Mutations in a nanobody modelled against a Cyanovirin-N domain-containing protein

The target is a Cyanovirin-N domain-containing protein from Calocera cornea HHB12733.

Target sequence: MRFLSFAALFGLALAERTGPLRPRQSPQSCDFYKCPSNDARGSDLMAALTSVGTEHTVNCEYFDLTSCYYNYNTGAEDIAPQPCPPAAACVPHSQPITCTSYGCPTILGTTYLDSNFLDIDGLEVWACDYLYSGSQTDTVSCEYFTSMNGQVYSAYSTRPGGASQCPPRISCA

Starting nanobody, numbered sequentially along the chain: QVQLVESGGGLVQPGRSLRLSCAASGYNISGRVLAWYRQAPGKQRELVASIFRRGVTLYADSVKGRFTISRDNGKNTVYLQMNSLKPEDTAVYYCNVDLGRYWGQGTQVTVSS

Predicted structure:
Amino acid sequence: MRFLSFAALFGLALAERTGPLRPRQSPQSCDFYKCPSNDARGSDLMAALTSVGTEHTVNCEYFDLTSCYYNYNTGAEDIAPQPCPPAAACVPHSQPITCTSYGCPTILGTTYLDSNFLDIDGLEVWACDYLYSGSQTDTVSCEYFTSMNGQVYSAYSTRPGGASQCPPRISCA
Amino acid sequence: QVQLVESGGGLVQPGRSLRLSCAASGYNISGRVLAWYRQAPGKQRELVASIFRRGVTLYADSVKGRFTISRDNGKNTVYLQMNSLKPEDTAVYYCNVDLGRYWGQGTQVTVSS
């Protein structure tokens, strides 16, 4: 018998008992959720916000003026009609970020403009600002909690393809 | 407790102007992303204008050149100046702070001959 008696159970367990090699590696172990780079019509992300107030949502705005809101903890639709993506994007767990000082990522097509610390409802945020090459007014901003392993707080840009370049976590200098 | 209170809506003839105001209380709007949205009957809510932390503005194509979003941080207030109004601008206009975090109750704008 395939699972004959205890021998089959032990034999079955040997396949799963070879140490808890990967059984505790959960496929749903997303550390947090972020806005998808495009909506279902292919429109680019204009603005993203991780709301940590009373709503606890991931808020996404696209250049086709689509607004999408997802559950902070699960990435599932909260208020996300078509053409909103069916779920927010999973960001997997990573090693702890231990910056001596914070830096700003490279955003293609832009020049670094400025960086600052912000206080958002008692939470420290590291903000990186950029200006599109050849522009006096077109910008990208990538903003990160300095807590929560550097999770992105917000991303926004005045042109398609800007905000979606913001990495999901804070950069070290 | 955060409140956003819109005012300045009403009935106007095509080609005329209105100025909407949204006064915030219990929340400092300085350094925040502010926006105006609108919703016409039977339609989805749409973004009209946004003003970002550095004063950069974005507009829906349908209002570009006619509408102007602005802020007065000293009065904790965001404005929408609406010029050259068209019947298509008829909607309830909503103030928004922080990309959907806080909403006002809306003010009706009706453009009709």

All structures and binding outcomes described here are computed, not measured.

Trial 1 mutates aspartate 98 to tyrosine in CDR3, and predicted binding is about equal to that of the parent, here the starting nanobody. Asp98 only grazes target Leu49, Asn59 and Tyr153, whereas the tyrosine rests against target Ala47. The binder shifts, giving its Arg101 new partners but costing its Tyr37, Val56 and Leu58 contacts. These changes may cancel out, and the parent is kept.

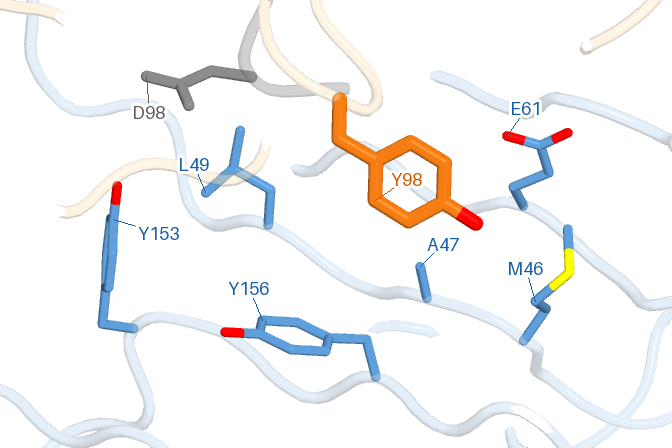
Aspartate 98 to tyrosine near target Ala47, Leu49 and Tyr153, with the old side chain gray, the new one orange and target residues blue. Here and below, any dashes link polar atoms that lie close in one sampled model; the discussion ignores those that don't recur across predictions.

Trial 2, aspartate 98 to threonine, is a predicted loss for binding and is discarded. The variant has no reliable placement on the target. The light contacts of Asp98 do not explain why threonine fares worse than tyrosine.

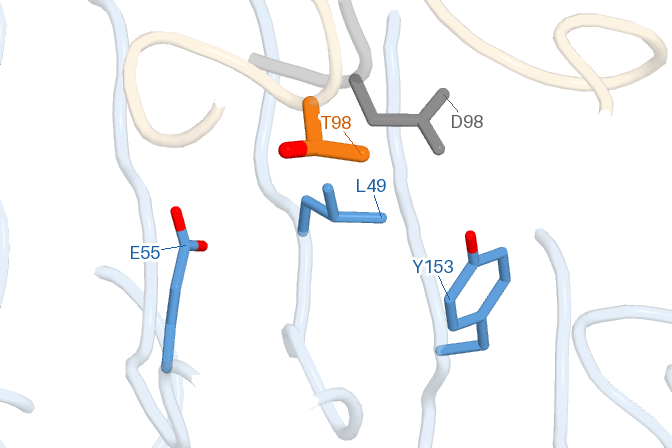
Aspartate 98 to threonine, with target Leu49, Glu55 and Tyr153.

Trial 3 changes arginine 101 to lysine in CDR3, leaving expected affinity essentially unchanged. Lysine preserves the salt bridge to Asp121 in a target loop and adds a hydrogen bond to the backbone of target Val52. Either positive side chain appears to serve, and the parent retains arginine.

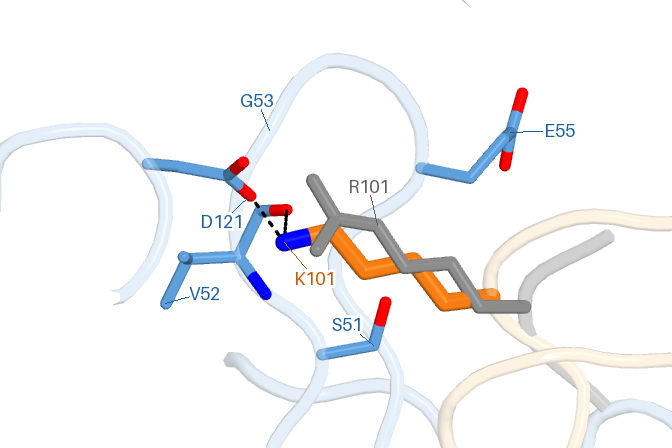
Arginine 101 to lysine, with target Val52 and Asp121.

Trial 4 mutates valine 33 to lysine in CDR1, which strengthens the modelled interface. Valine scarcely reaches Tyr156 on a target strand, while lysine lies against it, probably because its longer hydrocarbon stem can span the gap. Binder Arg32 also gains a salt bridge to target Glu143, and binder Phe52 a contact with target Thr158. This variant becomes the parent.

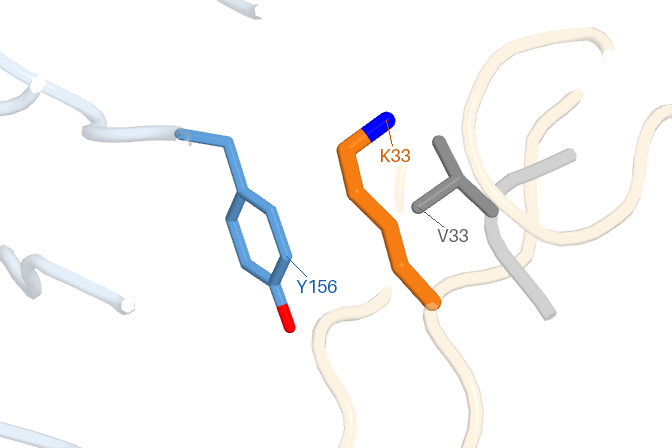
Valine 33 to lysine, with target Tyr156.

In trial 5, tyrosine 102 to phenylalanine in CDR3 brings no appreciable predicted change from the parent and is not adopted. Removing the hydroxyl removes a hydrogen bond to target Asp121, and the ring has no lasting contact. Binder Arg54 meanwhile gains a salt bridge to target Asp129. The lost bond seems dispensable, or else is compensated.

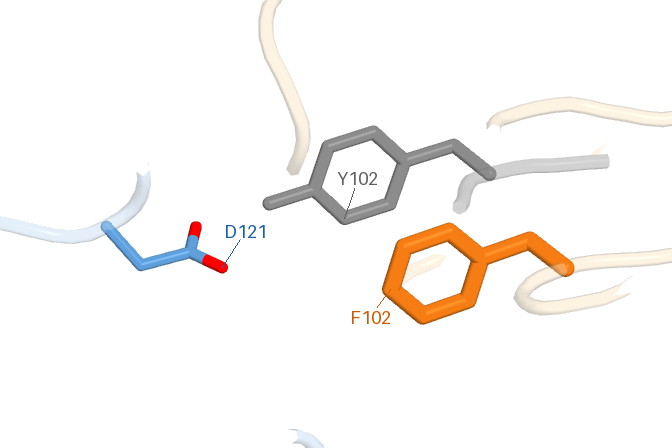
Tyrosine 102 to phenylalanine, with target Asp121.

Trial 6 introduces arginine 54 to serine in CDR2, and the target is predicted to be engaged less well than by the parent. Arg54 lies against target Leu113 and Asp129 and forms a salt bridge with target Asp114. The serine variant cannot be placed with confidence and is dropped. Serine presumably lacks the reach and charge that suit this acidic patch.

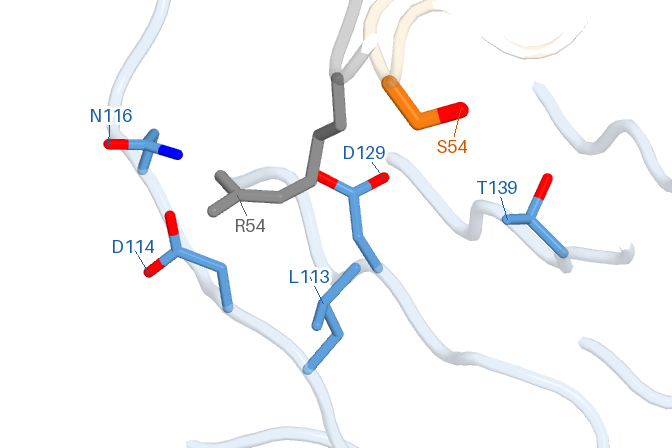
Arginine 54 to serine, with target Leu113, Asp114 and Asp129.

Trial 7 combines arginine 54 to asparagine with glycine 100 to leucine in CDR3, and computed binding falls below the parent's. Asparagine holds none of the arginine's contacts. Leucine meets target Glu61, where glycine only brushed target Asn59. The binder moves, its Arg53 reaching target Leu118 and its Arg32 losing the bridge to target Glu143. The result fits a need for arginine at 54, although Leu100 may share the cost. Neither is kept.

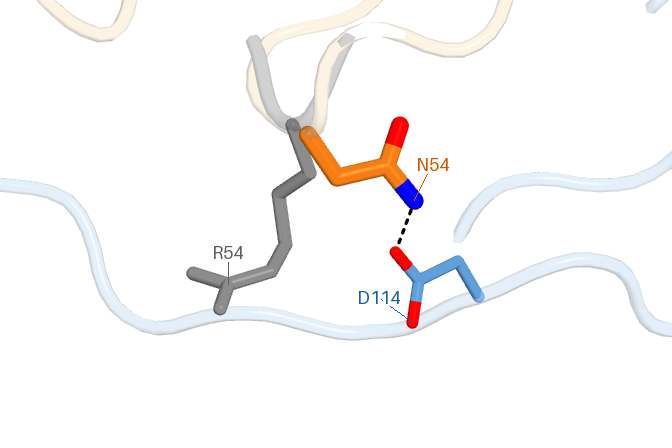
Arginine 54 to asparagine, with target Asp114 and the old binder laid onto the new pose.

Trial 8 pairs phenylalanine 52 to tyrosine in CDR2 with leucine 99 to tryptophan in CDR3, a large predicted loss for binding. In the parent, Phe52 contacts target Tyr156 and Thr158, and Leu99 sits on target Ala47, Ala48, Leu49 and Glu61. No dependable pose emerges for the variant, which is discarded. Added bulk at two packed sites is a plausible cause, but their effects cannot be separated.

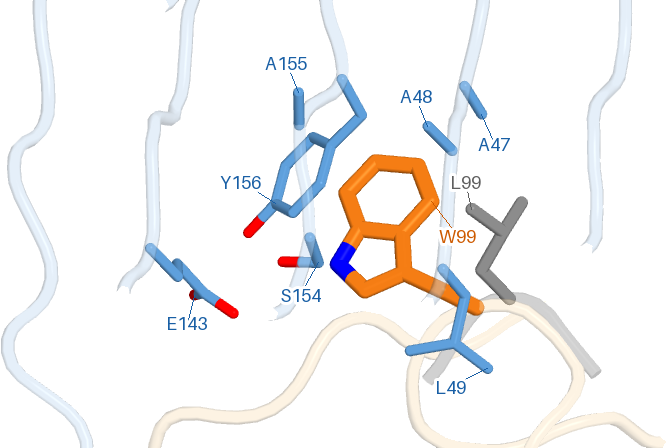
Leucine 99 to tryptophan, with target Ala47, Ala48, Leu49 and Tyr156 and the variant laid onto the earlier design's pose.

Trial 9 makes arginine 32 to lysine in CDR1 together with arginine 101 to leucine, and expected affinity stays about the same. Lys32 trades the salt bridge with target Glu143 for packing against target Ile120. Leu101 gives up target Leu49 and Asp121, merely skimming target Ser51, Glu55 and Asn59. Binder Arg54 gains a bridge to target Asp129. Neither lost bridge appears essential in this combination, and the parent stands.

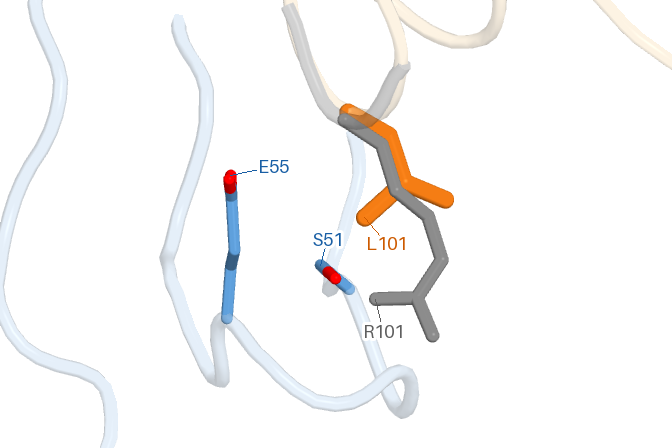
Arginine 101 to leucine, with target Ser51 and Glu55 and the old binder laid onto the new pose.

Trial 10 joins arginine 32 to serine with lysine 33 to aspartate, which greatly weakens the modelled interface. The pair replaces the side chains that meet target Glu143 and Tyr156, and the resulting pose is uncertain. Exchanging two long, positive residues for short ones, one of them negative, probably suits this acidic surface poorly, though neither is tested alone. Both are rejected.

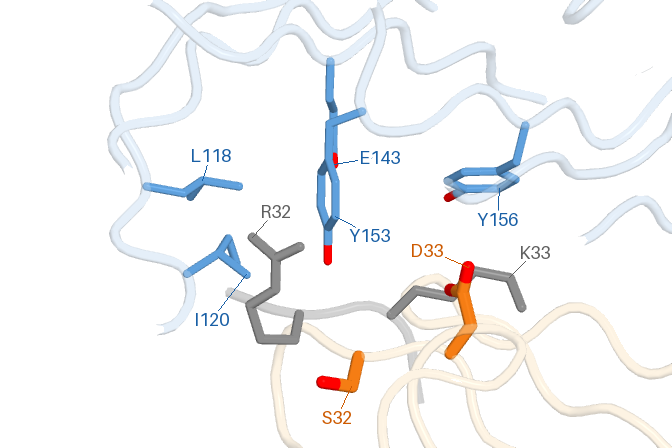
Arginine 32 to serine and lysine 33 to aspartate, with target Ile120, Glu143 and Tyr156.

Trial 11, leucine 99 to phenylalanine, is a predicted regression from the parent and is set aside. Leucine fits against target Ala47, Ala48, Leu49 and Glu61, whereas the phenylalanine variant finds no convincing placement. Together with the tryptophan variant, this suggests that the site has little room for an aromatic ring.

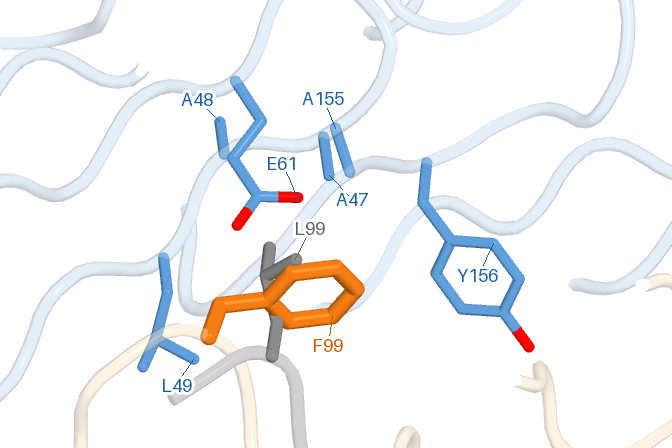
Leucine 99 to phenylalanine, with target Ala47, Ala48, Leu49 and Glu61.

In trial 12, with tyrosine 27 to asparagine in CDR1 and aspartate 98 to proline in place, modelled engagement is poorer than the parent's. Tyr27 only grazes target Ile120 and Asp121, and Asp98 target Leu49 and Tyr153, so lost contacts hardly explain the variant's uncertain pose. Proline may distort CDR3, but either mutation could be responsible, and neither is retained.

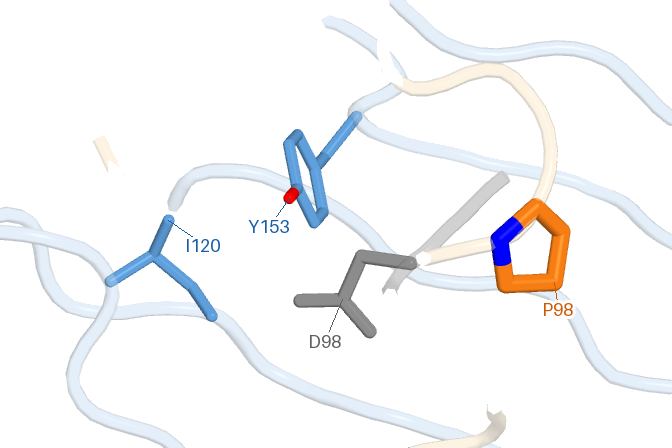
Aspartate 98 to proline, with target Ile120 and Tyr153 and the variant laid onto the earlier design's pose.

Trial 13 mutates leucine 58 to tyrosine in CDR2, and predicted binding is far better than the parent's. Leu58 has no persistent contact in the parent. Tyrosine packs against target Met46 and Phe63 and hydrogen bonds to the backbone of target Thr158. The gain probably comes from a ring that covers hydrophobic side chains while its hydroxyl finds a polar partner. Binder Arg54 also exchanges target Leu113 for Thr137. The variant becomes the parent.

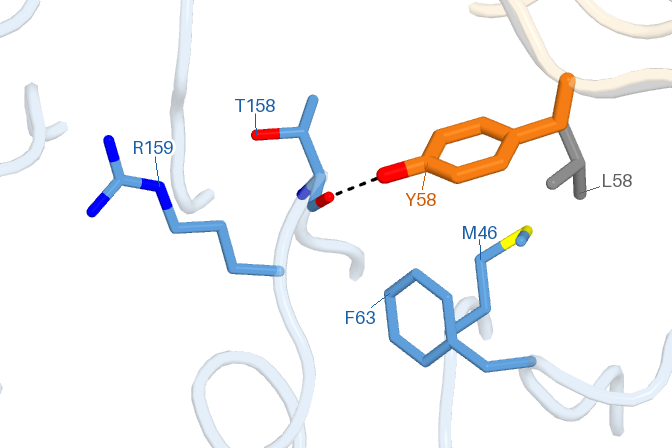
Leucine 58 to tyrosine, with target Met46, Phe63 and Thr158 and the old binder laid onto the new pose.

Trial 14 combines serine 30 to glycine in CDR1 with leucine 99 to valine, a large predicted gain for binding. Position 30 has no stable contact before or after. Valine keeps leucine's packing on target Ala47, Leu49, Asn59 and Glu61 and the backbone hydrogen bond to Asn59, losing target Ala48 and Cys60 but adding Tyr156. Binder Lys33 now reaches target Met46, and framework Tyr37 reaches target Ser67 and Tyr69, while binder Arg54 loses target Thr139 and binder Tyr102 its bond to target Asp121. The smaller valine may let the binder seat more closely, though glycine could contribute through loop shape. Both mutations pass into the parent.

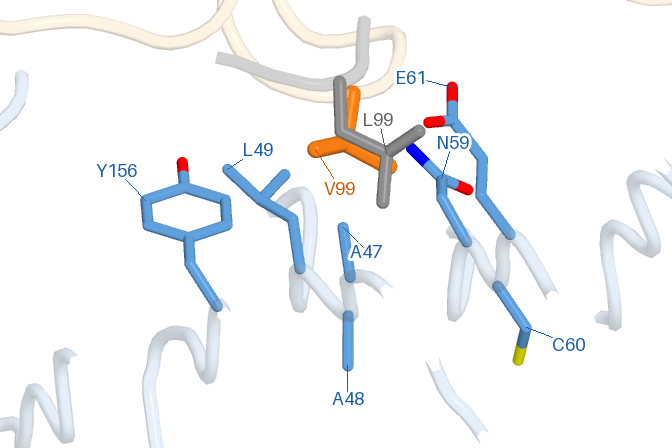
Leucine 99 to valine, with target Ala47, Leu49, Asn59, Glu61 and Tyr156.

Trial 15 changes arginine 53 to asparagine in CDR2, with expected affinity about unchanged. Arginine packs against target Asp129 and forms a salt bridge with it, whereas asparagine just brushes target Thr139. The bridge seems to add little, perhaps because pairing charges costs their interactions with water. The parent keeps Arg53.

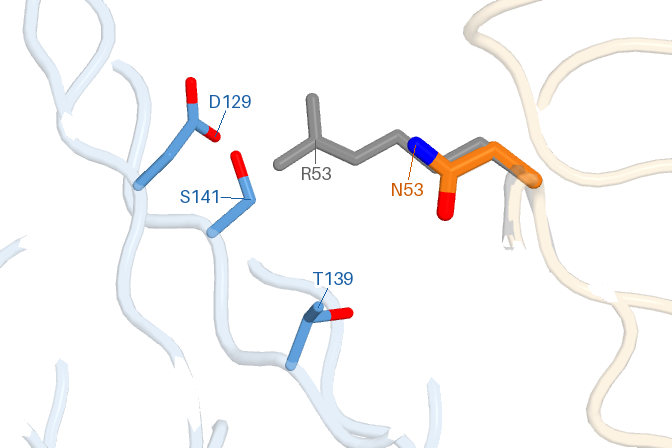
Arginine 53 to asparagine, with target Asp129, Thr139 and Ser141.

Trial 16 mutates phenylalanine 52 to leucine, which severely weakens the modelled interface. Phe52 lies against target Met46, Ser157 and Thr158, while leucine contacts target Tyr156 instead. The binder shifts, and although its Arg32 and Arg53 find new partners, Arg32 loses a hydrogen bond to target Tyr156, and binder Lys33 and Tyr37 lose packing on target Met46 and Ser67. The flat ring probably helps hold the whole pose, and it is retained.

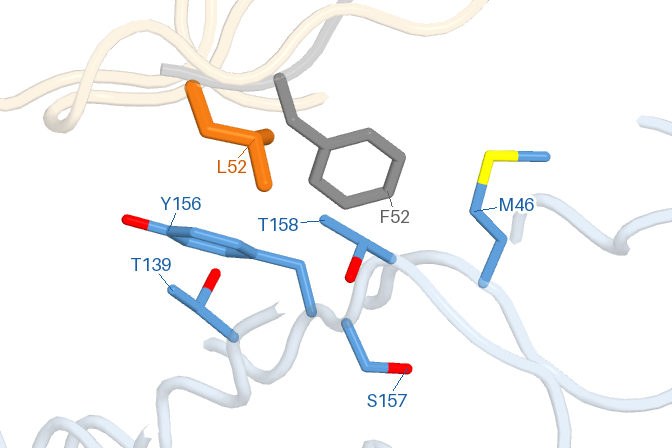
Phenylalanine 52 to leucine, with target Met46, Tyr156, Ser157 and Thr158.

The best design is the trial 14 variant, carrying serine 30 to glycine, valine 33 to lysine, leucine 58 to tyrosine and leucine 99 to valine. It is predicted to bind far better than the starting nanobody, with a confidently modelled interface.

Final sequence: QVQLVESGGGLVQPGRSLRLSCAASGYNIGGRKLAWYRQAPGKQRELVASIFRRGVTYYADSVKGRFTISRDNGKNTVYLQMNSLKPEDTAVYYCNVDVGRYWGQGTQVTVSS

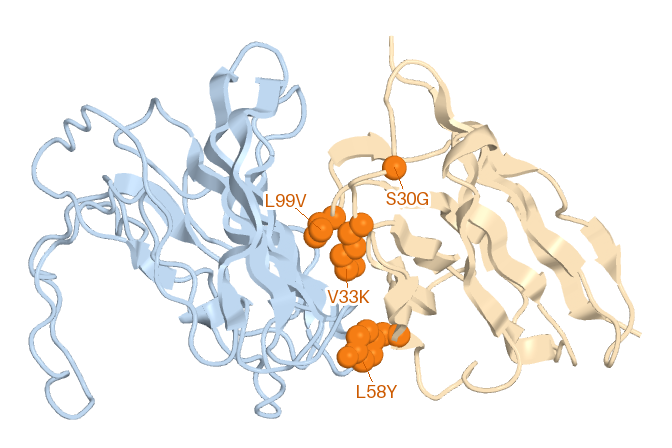
The final complex, with the target pale blue, the binder pale orange and side chains that differ from the start as orange spheres.

The predictions favor a binder that packs closely around target Met46, Ala47, Leu49 and Tyr156 to Thr158. They favor phenylalanine at binder position 52, tyrosine at 58 to reach target Phe63 and the Thr158 backbone, and a compact aliphatic residue at 99, where valine is tested only alongside Gly30. Position 33 suits a long, positive side chain, and in the final model its lysine both packs on this patch and forms a salt bridge with target Glu61. Arginine is preferred at 54, although its partners vary. Framework Tyr37, never mutated, adds hydrogen bonds to target Glu61 and Tyr69. Binder positions 53, 101 and 102 tolerate the replacements tried, despite lost polar contacts. The predictions argue against aromatic rings at 99, leucine at 52, short neutral residues at 54, threonine at 98, and the pairing of serine at 32 with aspartate at 33.